The starting design is an antibody Fv modelled against a phage protein, lying across a mostly helical surface. Its heavy-chain CDR-H2 covers an aromatic patch, CDR-H3 brings positive charge to acidic residues, and the light-chain loops gather around a tryptophan. All structures and binding effects described here are computed, and none has been measured.

Target sequence: MKTKNEIIKGLEDRLFLLRFTTVDEVDWDVKFGQISALEFCIDKHRKGCTLEQFKEHLDEYKLQGNYGDYIDGFVSVLERNIREMEGEIDGSE

Starting design: VH: QVQLVQSGAEVKKPGSSVKVSCKASGGTSSTPAINWVRQAPGQGLEWMGGIVPIFDMANYAQKFQGRVTITADKSTSTAYMELSSLRSEDTAVYYCARREFRGRGSRELFEVWGQGTTVTVSS VL: QSVLTQPPSASGTPGQRVTISCSGSSSNTGDYIINWYQQLPGTAPKLLIYDDNNRPSGVPDRFSGSKSGTSASLAISGLQSEDEADYYCAALFAYDRRIVFGGGIKLTVL

Backbone model:
Amino acid sequence: MKTKNEIIKGLEDRLFLLRFTTVDEVDWDVKFGQISALEFCIDKHRKGCTLEQFKEHLDEYKLQGNYGDYIDGFVSVLERNIREMEGEIDGSE
Amino acid sequence: QVQLVQSGAEVKKPGSSVKVSCKASGGTSSTPAINWVRQAPGQGLEWMGGIVPIFDMANYAQKFQGRVTITADKSTSTAYMELSSLRSEDTAVYYCARREFRGRGSRELFEVWGQGTTVTVSS
Amino acid sequence: QSVLTQPPSASGTPGQRVTISCSGSSSNTGDYIINWYQQLPGTAPKLLIYDDNNRPSGVPDRFSGSKSGTSASLAISGLQSEDEADYYCAALFAYDRRIVFGGGIKLTVL
Repeated sequence: MKTKNEIIKGLEDRLFLLRFTTVDEVDWDVKFGQISALEFCIDKHRKGCTLEQFKEHLDEYKLQGNYGDYIDGFVSVLERNIREMEGEIDGSE
Repeated sequence: QVQLVQSGAEVKKPGSSVKVSCKASGGTSSTPAINWVRQAPGQGLEWMGGIVPIFDMANYAQKFQGRVTITADKSTSTAYMELSSLRSEDTAVYYCARREFRGRGSRELFEVWGQGTTVTVSS
Repeated sequence: QSVLTQPPSASGTPGQRVTISCSGSSSNTGDYIINWYQQLPGTAPKLLIYDDNNRPSGVPDRFSGSKSGTSASLAISGLQSEDEADYYCAALFAYDRRIVFGGGIKLTVL
């Protein structure tokens, strides 16, 4: 299982890439949602947010019934963070 | 379509604070952000900050950092901008703007602006 | 700090094509998009172009946007008297989702 600092480092690396890498034909609303979620996850990890608290956040956002590219981008990052905390995937994917 | 209705005009003294509201009505609530933009008489547009209400995540222009607070109340679909330590150069029309998308599968982006709120700062 | 520079004014005659420019001063802030806004006197701004070159529904196809390097352009073909307005470019930065407006340009239709 990864440590909190290893998870944060992986999130920071992904955030750096999204902030500074220009890619063609990007869906900007998905990208903005992904960046927002990386910032959210980093902040929450630094504040000691538990796996169950992350799951509560995910459930809250999904239950609001809001859909669209921004929310899809945000939720995809939060779901990956949860799977990584559970040990199901490597954060370098 | 969603409409944004802002609170009414205000006259304020230097050193005081103003809090402008921006209420959304109609449409679907899939908007990623609400932004606050002001325009002084005869001047251009100036971004002050924005908020993503579902996540309660606010960001601010450096010029306004420390004087502006942007919040949202999801239960009433209302965003707020509070500007403190008012000066005469803060006299402006204050707009809220909301980036609104149709549901999943829609690639069309449109943006809705409130009618503006005039804030006059005078002694 | 990023700055968007626009000429203060431009003019054209009905039927002409005019191009309105917007120049950035820095590329170090990472990836960004350009939106364009039209503001008629006494009204709120209206989105004309988003994500560099896309038109919202209801905006005539005689409005088009482009971006190359640190420069962006709004083109208006078949100029009409109702196009007389102020026009703003705005950069939306991925890094911190901040927005930077250009100074605006007053378009006069002669």

Numbering runs sequentially along each chain, and residues without a heavy-chain or light-chain label belong to the target. Each variant is built on the current lead, initially the starting design, and compared with it.

The first variant combines heavy-chain P32Y with light-chain D96E and R97K. Of the original residues, only light-chain R97 has a steady contact, a salt bridge to E39. With these substitutions, the binder likely ranks far below the current lead. It cannot be placed reliably on the target, so the contacts offer no explanation.

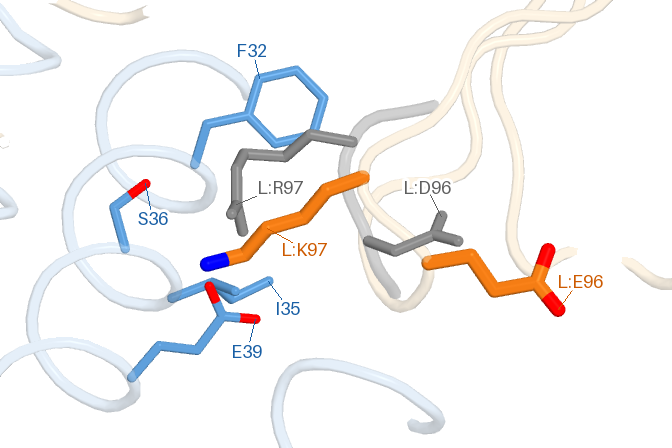
Light-chain R97K and D96E are overlaid on the earlier pose, with old side chains gray, new ones orange and target F32, I35, S36 and E39 blue. Throughout, dashed lines are the polar contacts of just the one model drawn; the description keeps to bonds found in a majority of the models.

Heavy-chain I54W replaces a residue resting on Y61 and Q64, while heavy-chain R107H and light-chain L92M alter positions without steady contacts. Following these changes, the binder is predicted to hold the target less tightly. The tryptophan keeps only Y61, the histidine hydrogen-bonds to D69, and the methionine meets F32. The indole may be too bulky, or the lost positive charge may matter on this acidic surface.

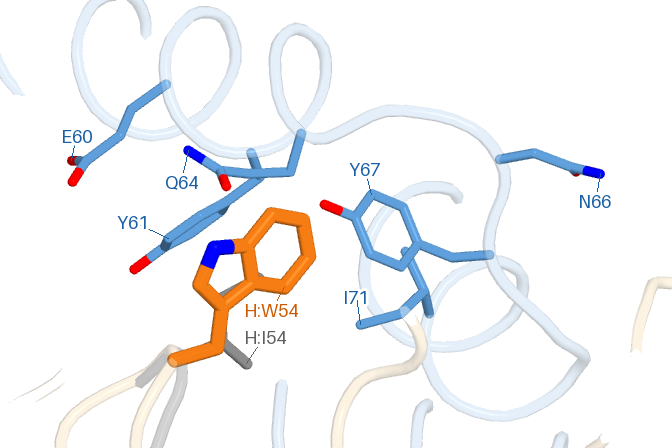
Heavy-chain I54W is shown with target Y61, Q64, N66 and I71.

Heavy-chain S29Y comes with light-chain N54R and A94Y. The serine grazes N66, the asparagine has no steady partner, and the alanine lightly touches W28, K31, F32 and I35. As for binding, the prediction is a far looser hold. No dependable pose emerges, though a tyrosine could plausibly overcrowd the alanine's enclosed site.

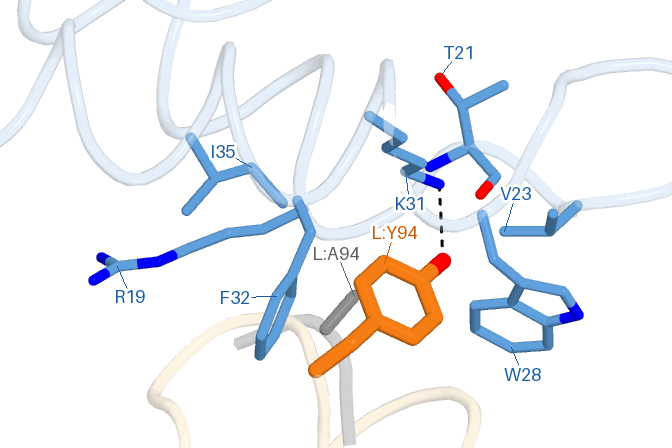
Light-chain A94Y is shown among target W28, K31, F32 and I35.

The next variant carries heavy-chain S29D and light-chain D51A and R97W, whose original residues respectively brush N66, brush W28 and pair with E39. With these installed, the binder is expected to prove inferior. The tryptophan lies against F32, and the other new residues make no lasting contact. Losing the E39 salt bridge is a likely cost.

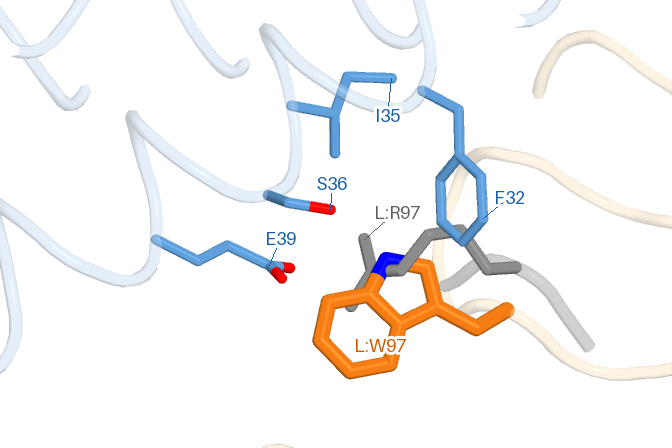
Light-chain R97W is shown with target F32, I35, S36 and E39.

Heavy-chain S29R, near N66, is joined by light-chain D31H and I33V. The aspartate bonds backbone to backbone with R19, touches T22 and W28, and forms a salt bridge with K31, while the isoleucine leans on W28. What these substitutions do to predicted binding is weaken it greatly. The pose is uncertain, but removing the charge and trimming the contact with W28 may undermine the light-chain grip.

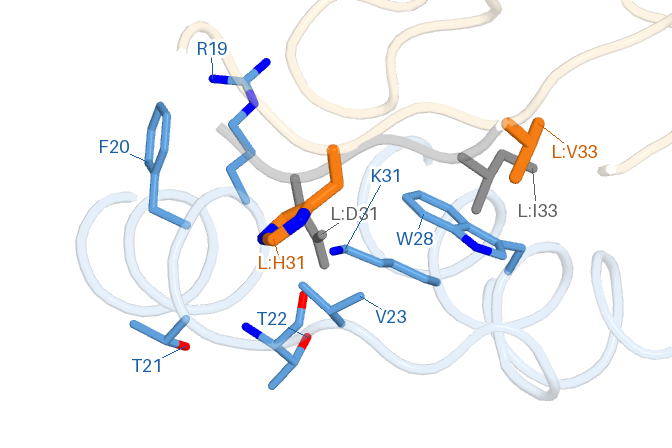
Light-chain D31H and I33V are shown with target R19, T22, W28 and K31.

Heavy-chain F55V and G103Q change a phenylalanine set against Y61, Y70, I71 and F74, and a glycine with no steady contact. With this pair, the binder likely ranks far above the starting design, and it becomes the current lead. The valine retains Y61, Y70 and F74, while the glutamine skims Y67, G68 and D69. Elsewhere, heavy-chain M57 reaches F74, heavy-chain R102 settles against D29, and light-chain R97 hydrogen-bonds to S36. A smaller side chain may let the binder seat better on the aromatic patch, although replacing the glycine could also steady CDR-H3.

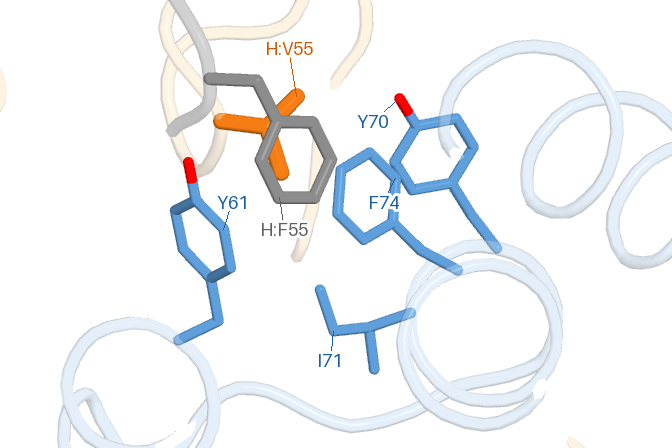
Heavy-chain F55V is shown with target Y61, Y70, I71 and F74.

Heavy-chain V55A and R102Q are combined with light-chain Y32F. The valine sits on the aromatic patch, and the tyrosine grazes W28. The arginine holds D29 through packing, a salt bridge and a backbone hydrogen bond, and also pairs backbones with D69. Following these substitutions, the binder is predicted to bind far less tightly. The alanine keeps only F74, the glutamine has no steady contact, and the phenylalanine still grazes W28. Thinner hydrophobic packing and the lost hold on D29 probably both contribute.

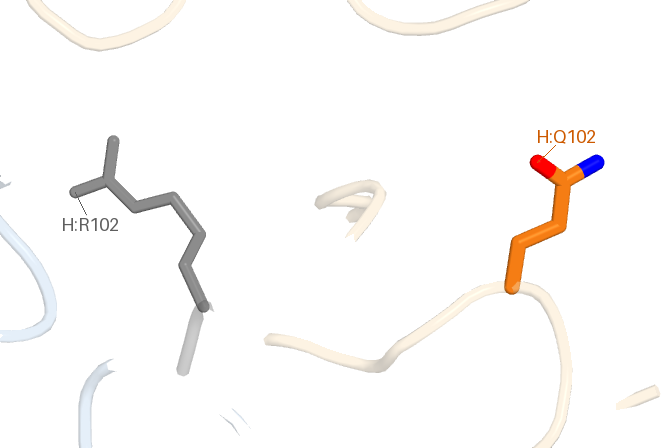
Heavy-chain R102Q is shown with the earlier binder overlaid on the new pose and no target residues drawn.

Heavy-chain S29R and R102K alter a serine now clear of the target and the arginine that holds D29 and D69. In predicted binding, this variant is about level with the current lead, and it is not adopted. The lysine reproduces the old contacts, and the new arginine just reaches Y67. Either positive side chain appears to satisfy D29.

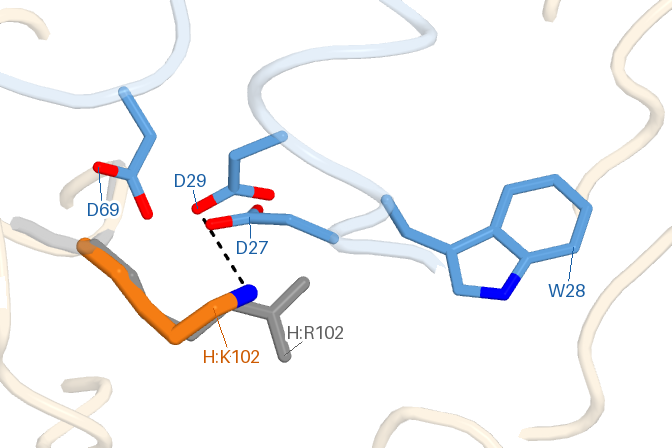
Heavy-chain R102K is shown with target D27, W28, D29 and D69.

Heavy-chain R102Y replaces that same partner of D29, while light-chain I33Y changes a residue lying on W28. With both installed, the binder is expected to prove far inferior. Its placement is unresolved, so lost charge and crowding at W28 are only possible causes.

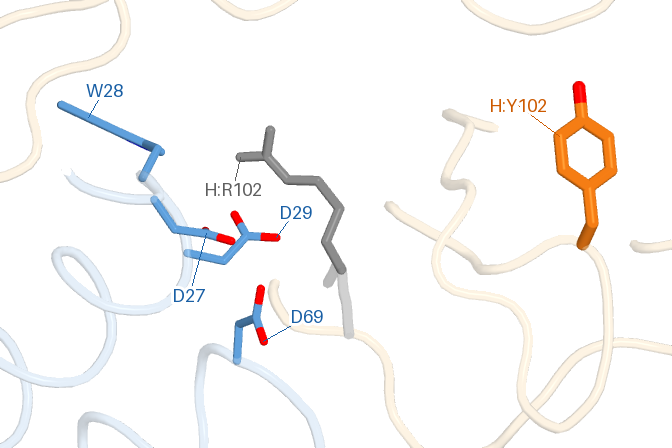
Heavy-chain R102Y is overlaid on the earlier pose beside target D27, W28, D29 and D69.

Heavy-chain T31Y accompanies light-chain L92M and F93I. The threonine lightly touches N66 and Y67, and both light-chain residues brush W28. The computed effect on binding is to weaken it. The tyrosine hydrogen-bonds to the backbones of Q64 and N66 and lies against N66, Y67 and I71. The methionine meets F32, and the isoleucine finds no partner. However, heavy-chain R102 loses its packing on D29 and light-chain R97 its bond to S36, suggesting that local gains disturb the wider fit.

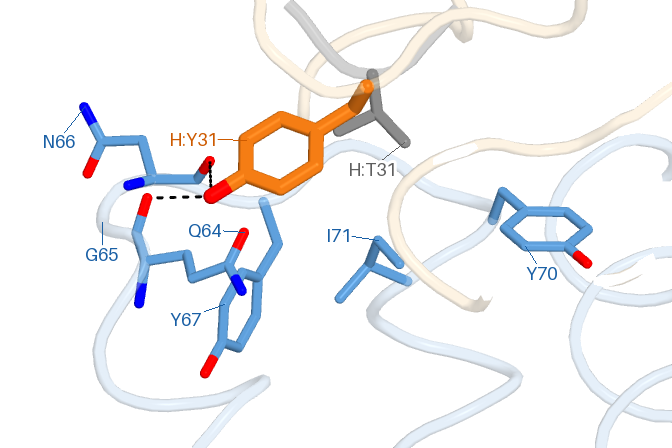
Heavy-chain T31Y is shown with target Q64, N66, Y67 and I71.

Heavy-chain V52I enlarges a residue resting on Y70, and light-chain D51I replaces one at the edge of W28. With these substitutions, the binder likely ranks below the current lead. The Y70 contact persists, and light-chain I51 and heavy-chain R102 reach E25, but heavy-chain M57 leaves F74. The added bulk may shift CDR-H2 on the aromatic patch.

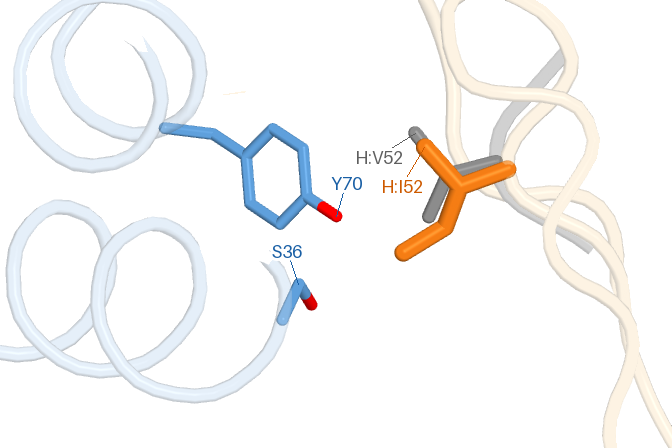
Heavy-chain V52I is shown with target S36 and Y70.

Light-chain I33F and Y95M change the isoleucine on W28 and a tyrosine that contacts R19 and F20, with a backbone hydrogen bond to R19. Following these changes, the binder is expected to bind less tightly. The methionine preserves the tyrosine's contacts and the phenylalanine adds E25, while light-chain R97 loses its bond to S36. These modest differences do not clearly explain the result.

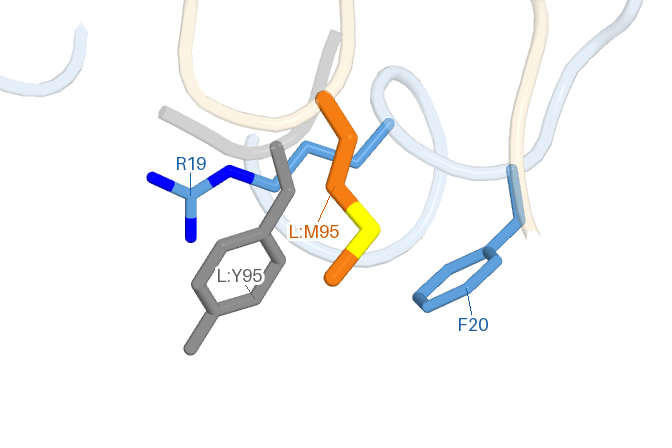
Light-chain Y95M is shown with target R19 and F20.

Heavy-chain V55F restores the original ring where valine meets Y61, Y70 and F74, and light-chain T29S alters a residue grazing F20. As for binding, a looser hold is predicted. The phenylalanine regains I71, and the serine still grazes F20. Since the light-chain change is mild, this supports a preference for valine on the patch, even though phenylalanine touches more of it.

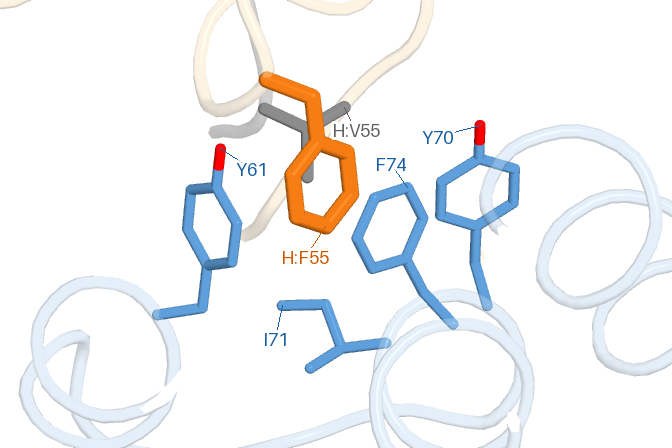
Heavy-chain V55F is shown with target Y61, Y70, I71 and F74.

Heavy-chain R107A removes an arginine with no steady contact, and light-chain D51T replaces the aspartate bordering W28. With both installed, the binder is expected to prove roughly equivalent, and the current lead stays. The alanine remains unengaged, the threonine meets E25, and light-chain D31 bonds to the V23 backbone. These gains may offset the loss of the salt bridge between heavy-chain R102 and D29.

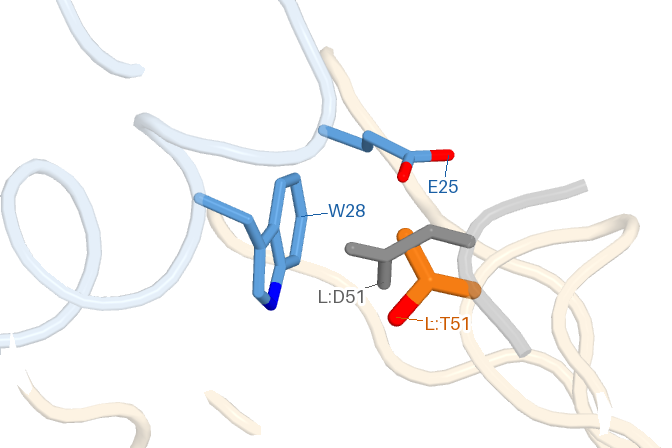
Light-chain D51T is shown with target E25 and W28.

Heavy-chain I54L and R102K come with light-chain R97K. In the current lead, the isoleucine contacts Q64, N66 and I71, the heavy-chain arginine holds D29 and D69, and the light-chain arginine engages F32, S36 and E39. What these substitutions do to predicted binding is strengthen it, and the variant becomes the current lead. The leucine lies against Y61, Q64 and I71. Heavy-chain K102 keeps the old contacts and adds a salt bridge to D27, while light-chain K97 retains F32 and E39 and trades S36 for I35. Heavy-chain T31 gains Y70 and I71, although heavy-chain V55 leaves Y70 and light-chain D31 releases R19 and K31. These conservative changes may refine the fit while preserving charge, but none can be credited alone.

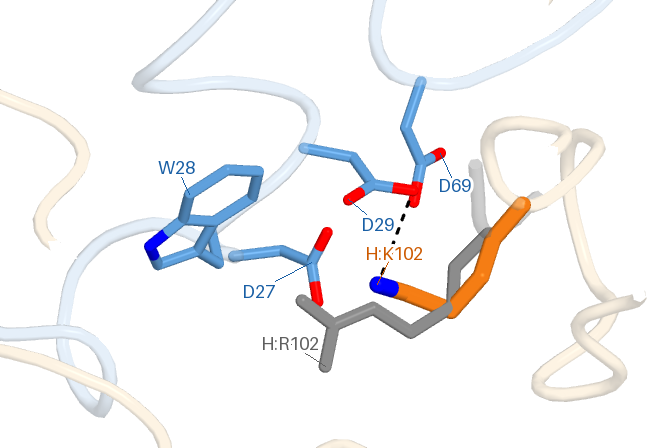
Heavy-chain R102K is shown beside target D27, W28, D29 and D69.

Heavy-chain R107F is combined with light-chain F93Q and Y95F. The arginine now forms salt bridges with D27 and D69, the phenylalanine brushes W28, and the tyrosine rests on L15, R19 and I35. With these substitutions, the binder likely ranks below the current lead. Heavy-chain F107 makes no steady contact, light-chain Q93 still brushes W28, and light-chain F95 settles on R19 and F20. The lost salt bridges are a plausible cause, along with contacts to W28 given up by heavy-chain R99 and light-chain L92.

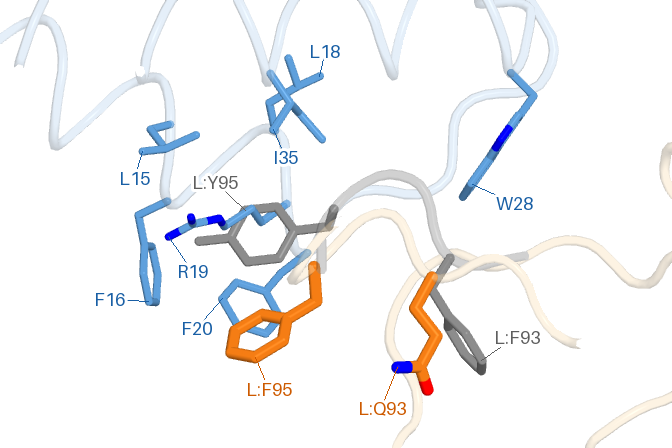
Light-chain Y95F and F93Q are shown with target L15, R19, F20, W28 and I35.

The best design overall carries heavy-chain I54L, F55V, R102K and G103Q with light-chain R97K. It is predicted to bind far better than the starting design, and its interface is modelled with confidence.

Final design: VH: QVQLVQSGAEVKKPGSSVKVSCKASGGTSSTPAINWVRQAPGQGLEWMGGIVPLVDMANYAQKFQGRVTITADKSTSTAYMELSSLRSEDTAVYYCARREFKQRGSRELFEVWGQGTTVTVSS VL: QSVLTQPPSASGTPGQRVTISCSGSSSNTGDYIINWYQQLPGTAPKLLIYDDNNRPSGVPDRFSGSKSGTSASLAISGLQSEDEADYYCAALFAYDKRIVFGGGIKLTVL

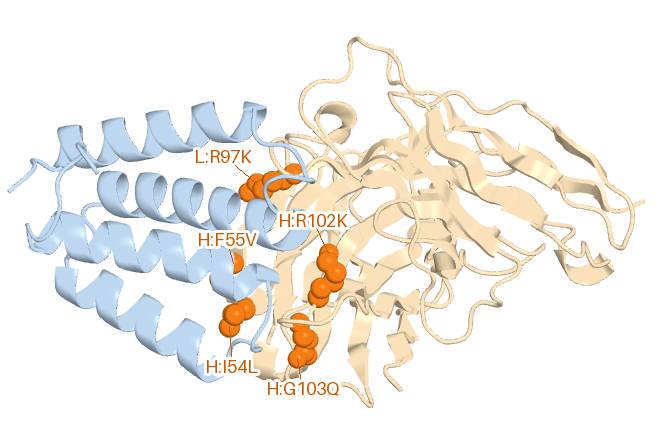
The whole final complex is shown with the target pale blue, the binder pale orange and side chains that differ from the start as orange spheres.

The predictions favor medium-sized aliphatic side chains against the target's Y61, Y70, I71 and F74, supplied by heavy-chain V52, L54 and V55 with help from heavy-chain T31. They also favor positive charge opposite the target's acids: heavy-chain R99, K102, R104 and R107 around D27, D29, D69 and D72, heavy-chain K74 at E60, and lysine or arginine at light-chain position 97 for E39. Around W28 and F32, the preferred design keeps light-chain I33, L92 and the small A94, flanked by light-chain D31 and Y95, with heavy-chain F101 spanning F32 and Y70.

Because substitutions come in groups, the cautions are inferences. The predictions disfavor aromatic bulk at heavy-chain positions 31, 54 and 55 or light-chain positions 33 and 94, shrinking heavy-chain position 55 to alanine, and removing the charge at heavy-chain position 102 or light-chain position 97. Overall, they favor matched charge and a snug fit over larger side chains that simply touch more of the target.